Mutating a nanobody against a Pseudomonas RelE/ParE family toxin

Target, a type II toxin-antitoxin system toxin: MRTIALTEKARSDLLSIHEYYVANAGPKVAAGIILHLLEKLDPLTIFSSMGRPALRPGVRELVFVRYPFLALYRINDQEIQVIRIRHQRNA

Starting nanobody: DVQLVESGGGVVQPGGSLRLSCVASGYSFLSLIMGWYRQAPGKEREKVAHIIPVVYADYADSAKGRFTISRDESKNTVYLQMNSLRPEDTAAYYCRADSRRYKRTYWGQGTLVTVSS

In silico complex, binder last:
Amino acid sequence: MRTIALTEKARSDLLSIHEYYVANAGPKVAAGIILHLLEKLDPLTIFSSMGRPALRPGVRELVFVRYPFLALYRINDQEIQVIRIRHQRNA
Amino acid sequence: DVQLVESGGGVVQPGGSLRLSCVASGYSFLSLIMGWYRQAPGKEREKVAHIIPVVYADYADSAKGRFTISRDESKNTVYLQMNSLRPEDTAAYYCRADSRRYKRTYWGQGTLVTVSS
């Protein structure tokens, strides 16, 4: 079973999402949203390929259903490295 | 299931420092709310600190300015750095994990901290 590591950019992305929801829904709801996103990443420790290939070689993306974000990640020998949490734009 | 194993307790003089570690095992570490509680002899167990991953840490008044909770997701470990220890900090220290998804609370078996001259 692999562990999950968050890069500094991924941490910063999550903090920005948290700040947005604090302003729009309050701190309790915002913390719950962050915890929800992290809960959806947990299965990658077992099912590392459950996301889809991203444009960049070696990078995969996991699309969140409930909130308009996706996680960019790569699979290393011992860990799942989450690189970014980005807003999924609707055109 | 999550299993929690604490370490780092011991005997220290007043003003000293200790670093407690709690290693979590199981598949669901990243989303766990992790915390430290303590129970002195004859007292109820009380919160010392907790950390919501990425977002923030929260401390009991007795811990503010002296204790720091932190996480290392790559090691599935949460720490409690305890500085400026006082005799009233003597207690068994317990690691706690809460899973909101499964509505479960997990406890470690505890590590003893004794602060005495």

The site was mostly helical, with hydrophobic target residues such as L14, I34, L35 and L38 beside the acidic E39 and D42. The nanobody met it with all three CDR loops and framework residue E73. Residues are numbered sequentially along each chain, without an antibody scheme. All structures and outcomes here were computed, so experiments might show something different.

The first step, I33M with P53R, ranked far lower than the starting nanobody. Both original residues had rested on target L35, and P53 also on L38. The variant had no reliable pose, though a long, charged arginine seemed a poor match for that hydrophobic surface.

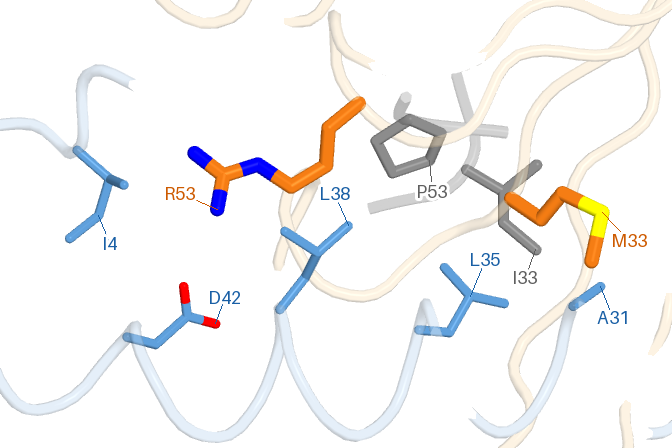
P53R and I33M near target L35 and L38, with old side chains gray, new ones orange and target residues blue. Throughout, dashed lines are the polar contacts of just the one model drawn; the text goes by what most predictions agree on, which may be fewer bonds.

R100H with R101K, in CDR3, left the ranking about level, and the starting design remained the current lead. Histidine still lay against target L35 and lysine against E39, preserving the packing of both arginines.

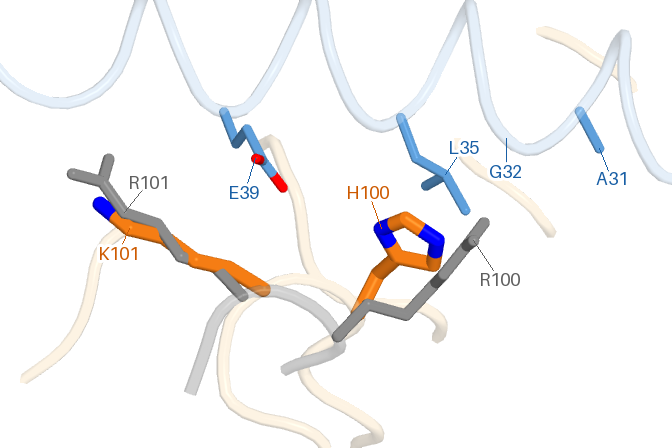
R100H and R101K beside target L35 and E39.

G26V with L30D was predicted to impair binding severely. In CDR1, G26 had made no steady contact, but L30 had nestled among target I4, L6, L38 and L41. No dependable pose emerged, plausibly because burying a carboxylate among those side chains is costly.

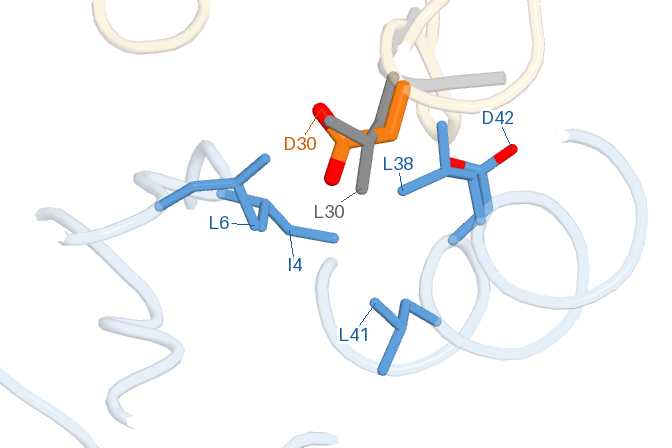
L30D, overlaid on the earlier pose, with target I4, L6, L38 and L41.

A57T made no appreciable difference and was not kept. Neither alanine nor threonine at this CDR2 position steadily touched the target.

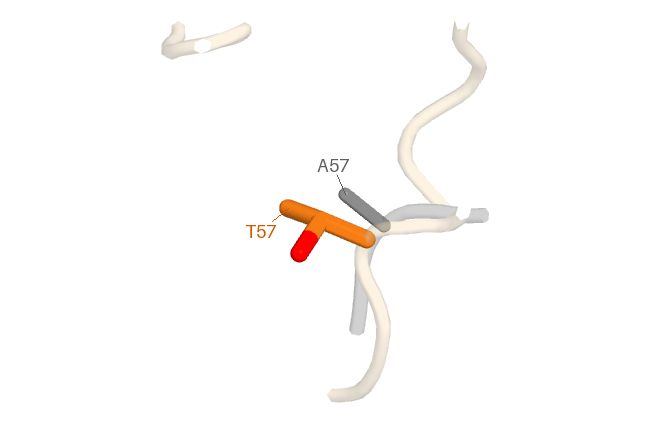
A57T, with no target residue close enough to draw.

Together, S31Y, I52L and V55T ranked lower. Y31 kept a hydrogen bond to target D42, but residue 52 moved from target L35 to A31, and the more polar T55 gave up target H18 and I34, only grazing L15. The salt bridge from nanobody E73 to target R11 also went.

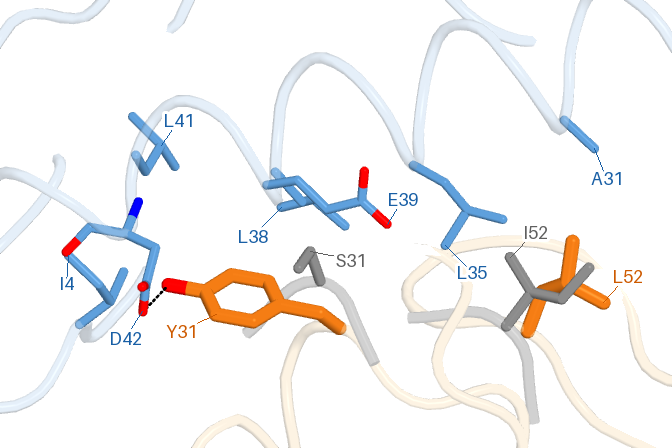
S31Y and I52L with target A31, L35, L38 and D42.

Y27F with R100F was predicted to impair binding. F100 still leaned on target L35, whereas F27 lost the tyrosine's contact with target I46. The missing hydroxyl or the missing arginine charge could have been responsible.

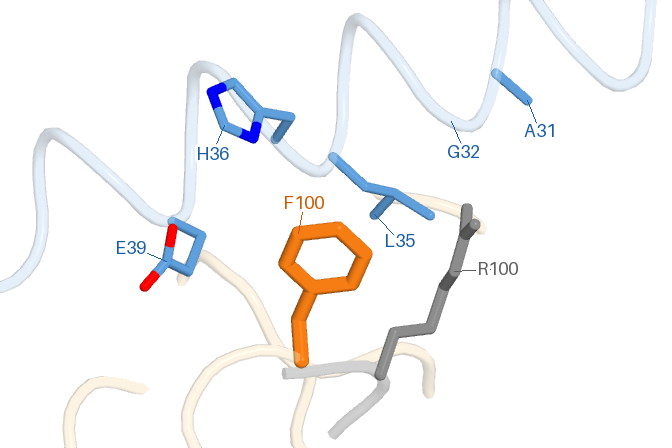
R100F near target L35, H36 and E39.

Y56S with R101I ranked higher and became the current lead. Position 56 made no steady contact either way. Isoleucine kept the packing on target E39 while removing a positive charge near target K40, which may have eased repulsion, although the earlier lysine had brought no gain. Nanobody V55 also gained target A31, and R100 gained E39.

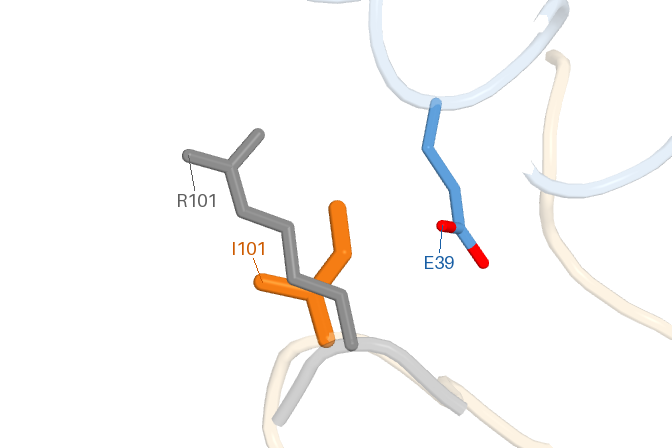
R101I beside target E39.

The next step combined S28N, I52P and R100S, and ranked far lower. N28 preserved the hydrogen bond to target D42, but P52 lost target L35. R100 had lain across target L35 and E39, with a salt bridge to E39 and a hydrogen bond to the G32 backbone. Short, neutral serine offered only a hydrogen bond to E39.

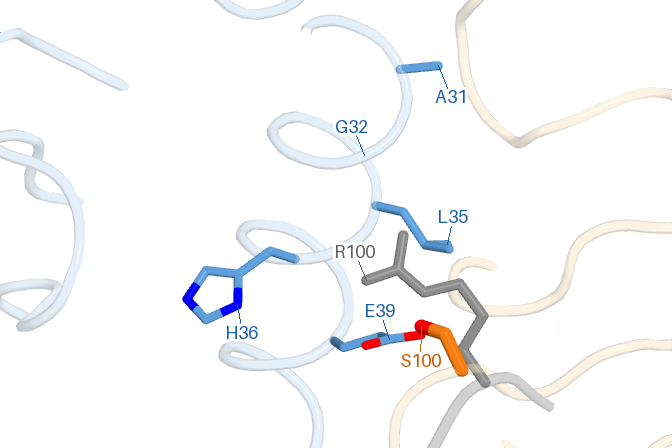
R100S with target G32, L35 and E39.

Y27D with I33L ranked lower. The two positions lost target I46 and L35, respectively, and the pose shifted. Nanobody S28 left target D42 for T3 and I4, while L30 came away from target L41. Both replaced side chains may have helped seat CDR1.

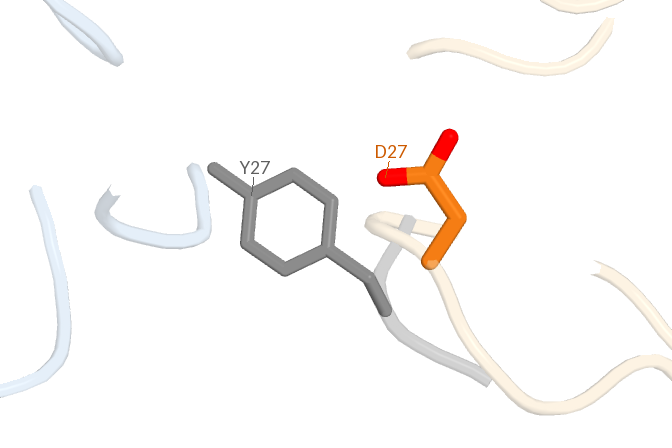
Y27D, with the old binder overlaid on the new pose and no target residue close enough to draw.

A57T, tried again on the lead carrying Y56S and R101I, was now predicted to improve binding and was kept. Threonine still made no steady target contact, so the contacts did not explain the result.

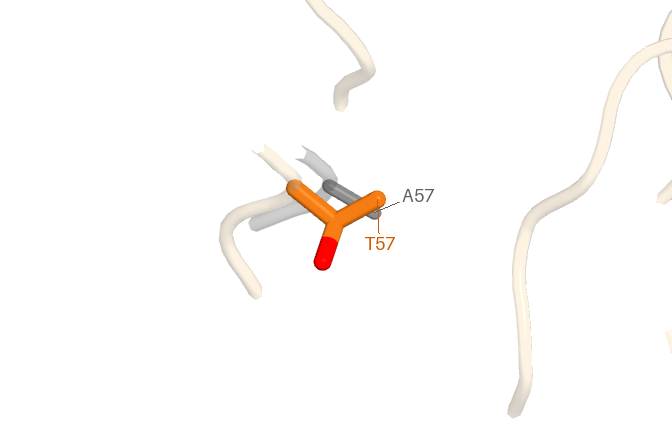
A57T, with no target residue within drawing range.

L30Y with I101N ranked far below the current lead. Tyrosine formed hydrogen bonds to target L38 and D42 but lost L6 and L41, and nanobody S31 lost its hydrogen bond to D42. N101 stayed on target E39, adding a backbone hydrogen bond. The new polar contacts apparently could not replace leucine's hydrophobic fit.

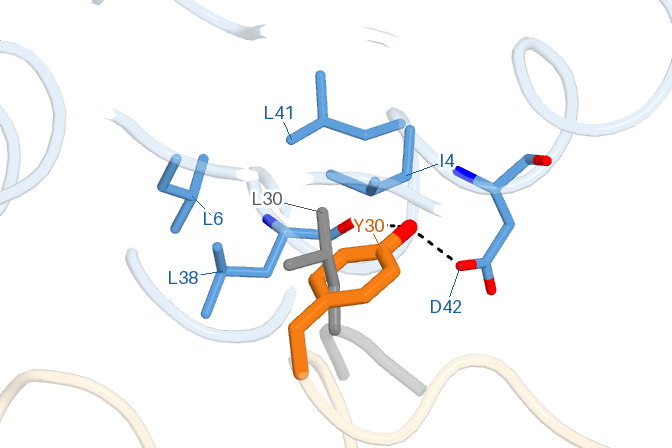
L30Y among target I4, L6, L38, L41 and D42.

S28G with I101T ranked higher, and both were carried forward. Glycine only brushed target D42, as serine had in the preceding lead. Threonine traded isoleucine's packing on target E39 for hydrogen bonds, a reasonable match for an acidic partner. Nanobody E73 gained target A5, while R100 lost its packing on E39. Neither mutation could be credited alone.

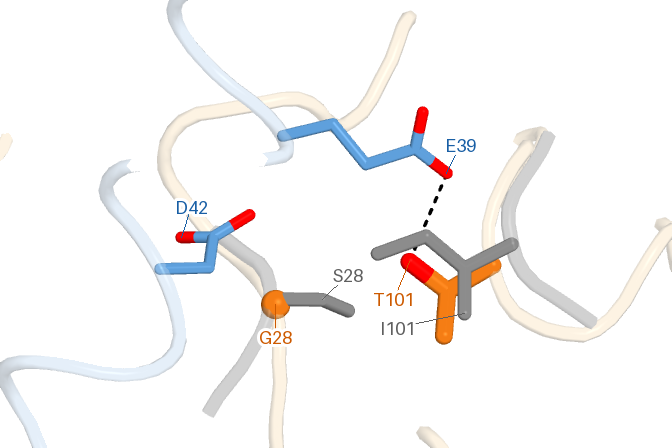
I101T and S28G with target E39 and D42.

V54Y left predicted binding essentially unchanged and was set aside. Valine had covered target L14, L15 and I34. The larger ring kept L14, reached L6 and L38, and hydrogen-bonded to R11. Losing L15 and I34, along with the hydrogen bond from nanobody T101 to target E39, may have offset these gains.

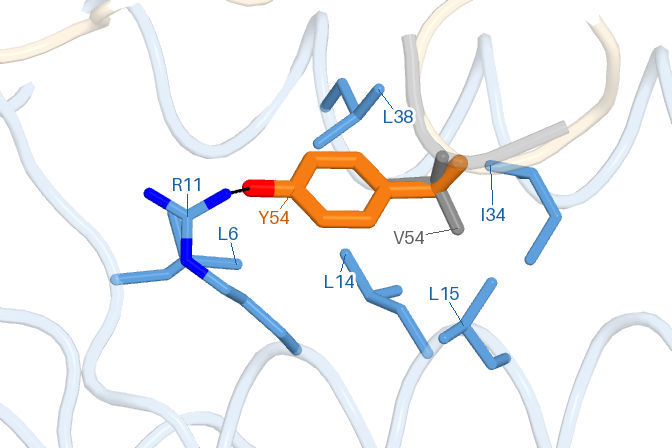
V54Y with target L6, R11, L14, L15, I34 and L38.

L32M, D58E and Y102L, one in each CDR, were together predicted to improve binding and joined the current lead. None of these positions steadily contacted the target before or after, suggesting an indirect effect. Framework S74 gained a hydrogen bond to target E79, and nanobody R100 and T101 packed against target E39, although T101 lost a hydrogen bond there.

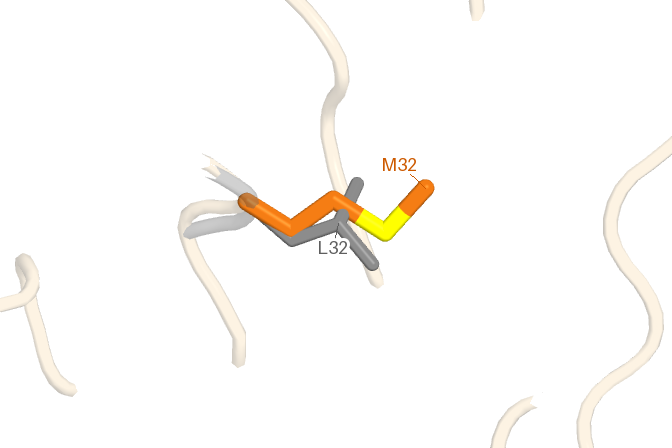
L32M, with no target residue near enough to draw.

G28D alone ranked far lower. Glycine had sat just within reach of target D42, and aspartate made no steady contact, perhaps because the two acids repelled each other. Nanobody Y27 lost target P43, and S31 lost its backbone hydrogen bond to D42.

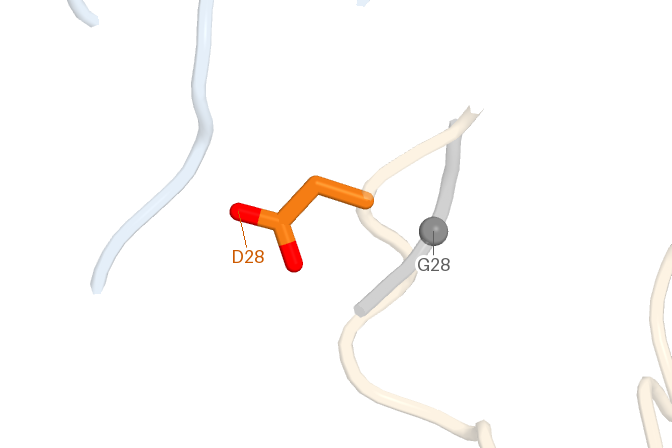
G28D, with the old binder overlaid on the new pose and no target residue near enough to draw.

G28Y also ranked lower, though less sharply. The ring packed on target D42 and P43, but neighboring Y27 lost those same residues and picked up target M1. Bulk at position 28 seemed to displace an existing contact.

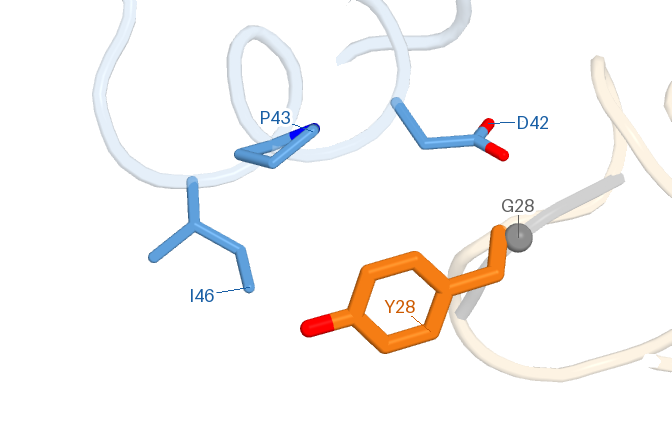
G28Y against target D42, P43 and I46.

Y27R with V54A was predicted to impair binding greatly. Y27 had spanned target D42, P43 and I46, whereas arginine only skimmed M1 and I46. Alanine retained target L14 but fell short of L15 and I34. The framework hydrogen bonds to target L6 and E79 disappeared too.

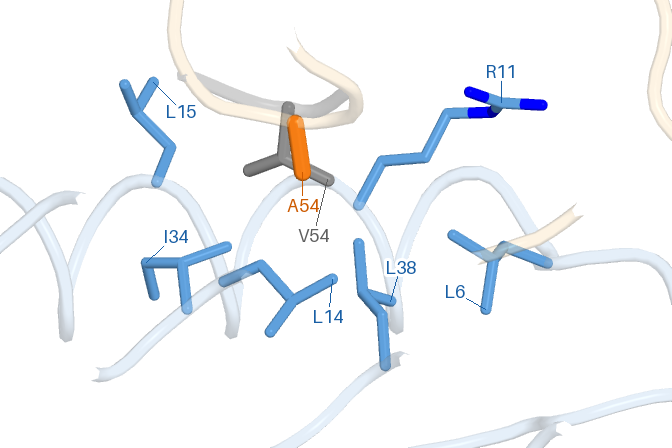
V54A with target L14, L15 and I34.

The best design was the lead completed by L32M, D58E and Y102L, which also carried S28G, Y56S, A57T and R101T. It ranked far higher than the start, with a confidently predicted interface.

Final nanobody: DVQLVESGGGVVQPGGSLRLSCVASGYGFLSMIMGWYRQAPGKEREKVAHIIPVVSTEYADSAKGRFTISRDESKNTVYLQMNSLRPEDTAAYYCRADSRTLKRTYWGQGTLVTVSS

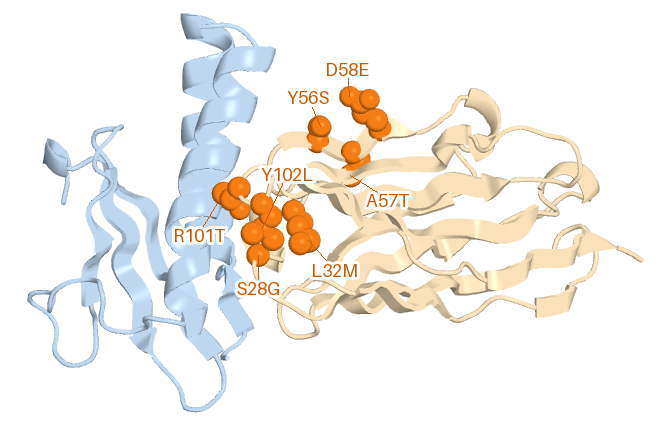
The final complex, with the target pale blue, the nanobody pale orange and side chains that differ from the start as orange spheres.

For this target, the predictions favored keeping a hydrophobic core: nanobody L30 among target I4, L6, L38 and L41; I33, I52 and P53 over target L35; and V54 and V55 on the surface around target L14, H18 and I34. Tyrosine was tolerated at 54. Around that core they favored Y27 against target P43 and I46, S31 hydrogen-bonding to target D42, R100 pairing with target E39, and a neutral residue such as threonine at 101. Framework E73 and S74 added polar links to target R11 and E79.

The clearest things to avoid were acid or bulk at nanobody position 28, where glycine served well. Replacing Y27 or L30, or putting charged or polar residues into the core, was also disfavored, though only in combined mutations. Several favored changes lay outside the contact surface, so positions that support the loops were worth varying too.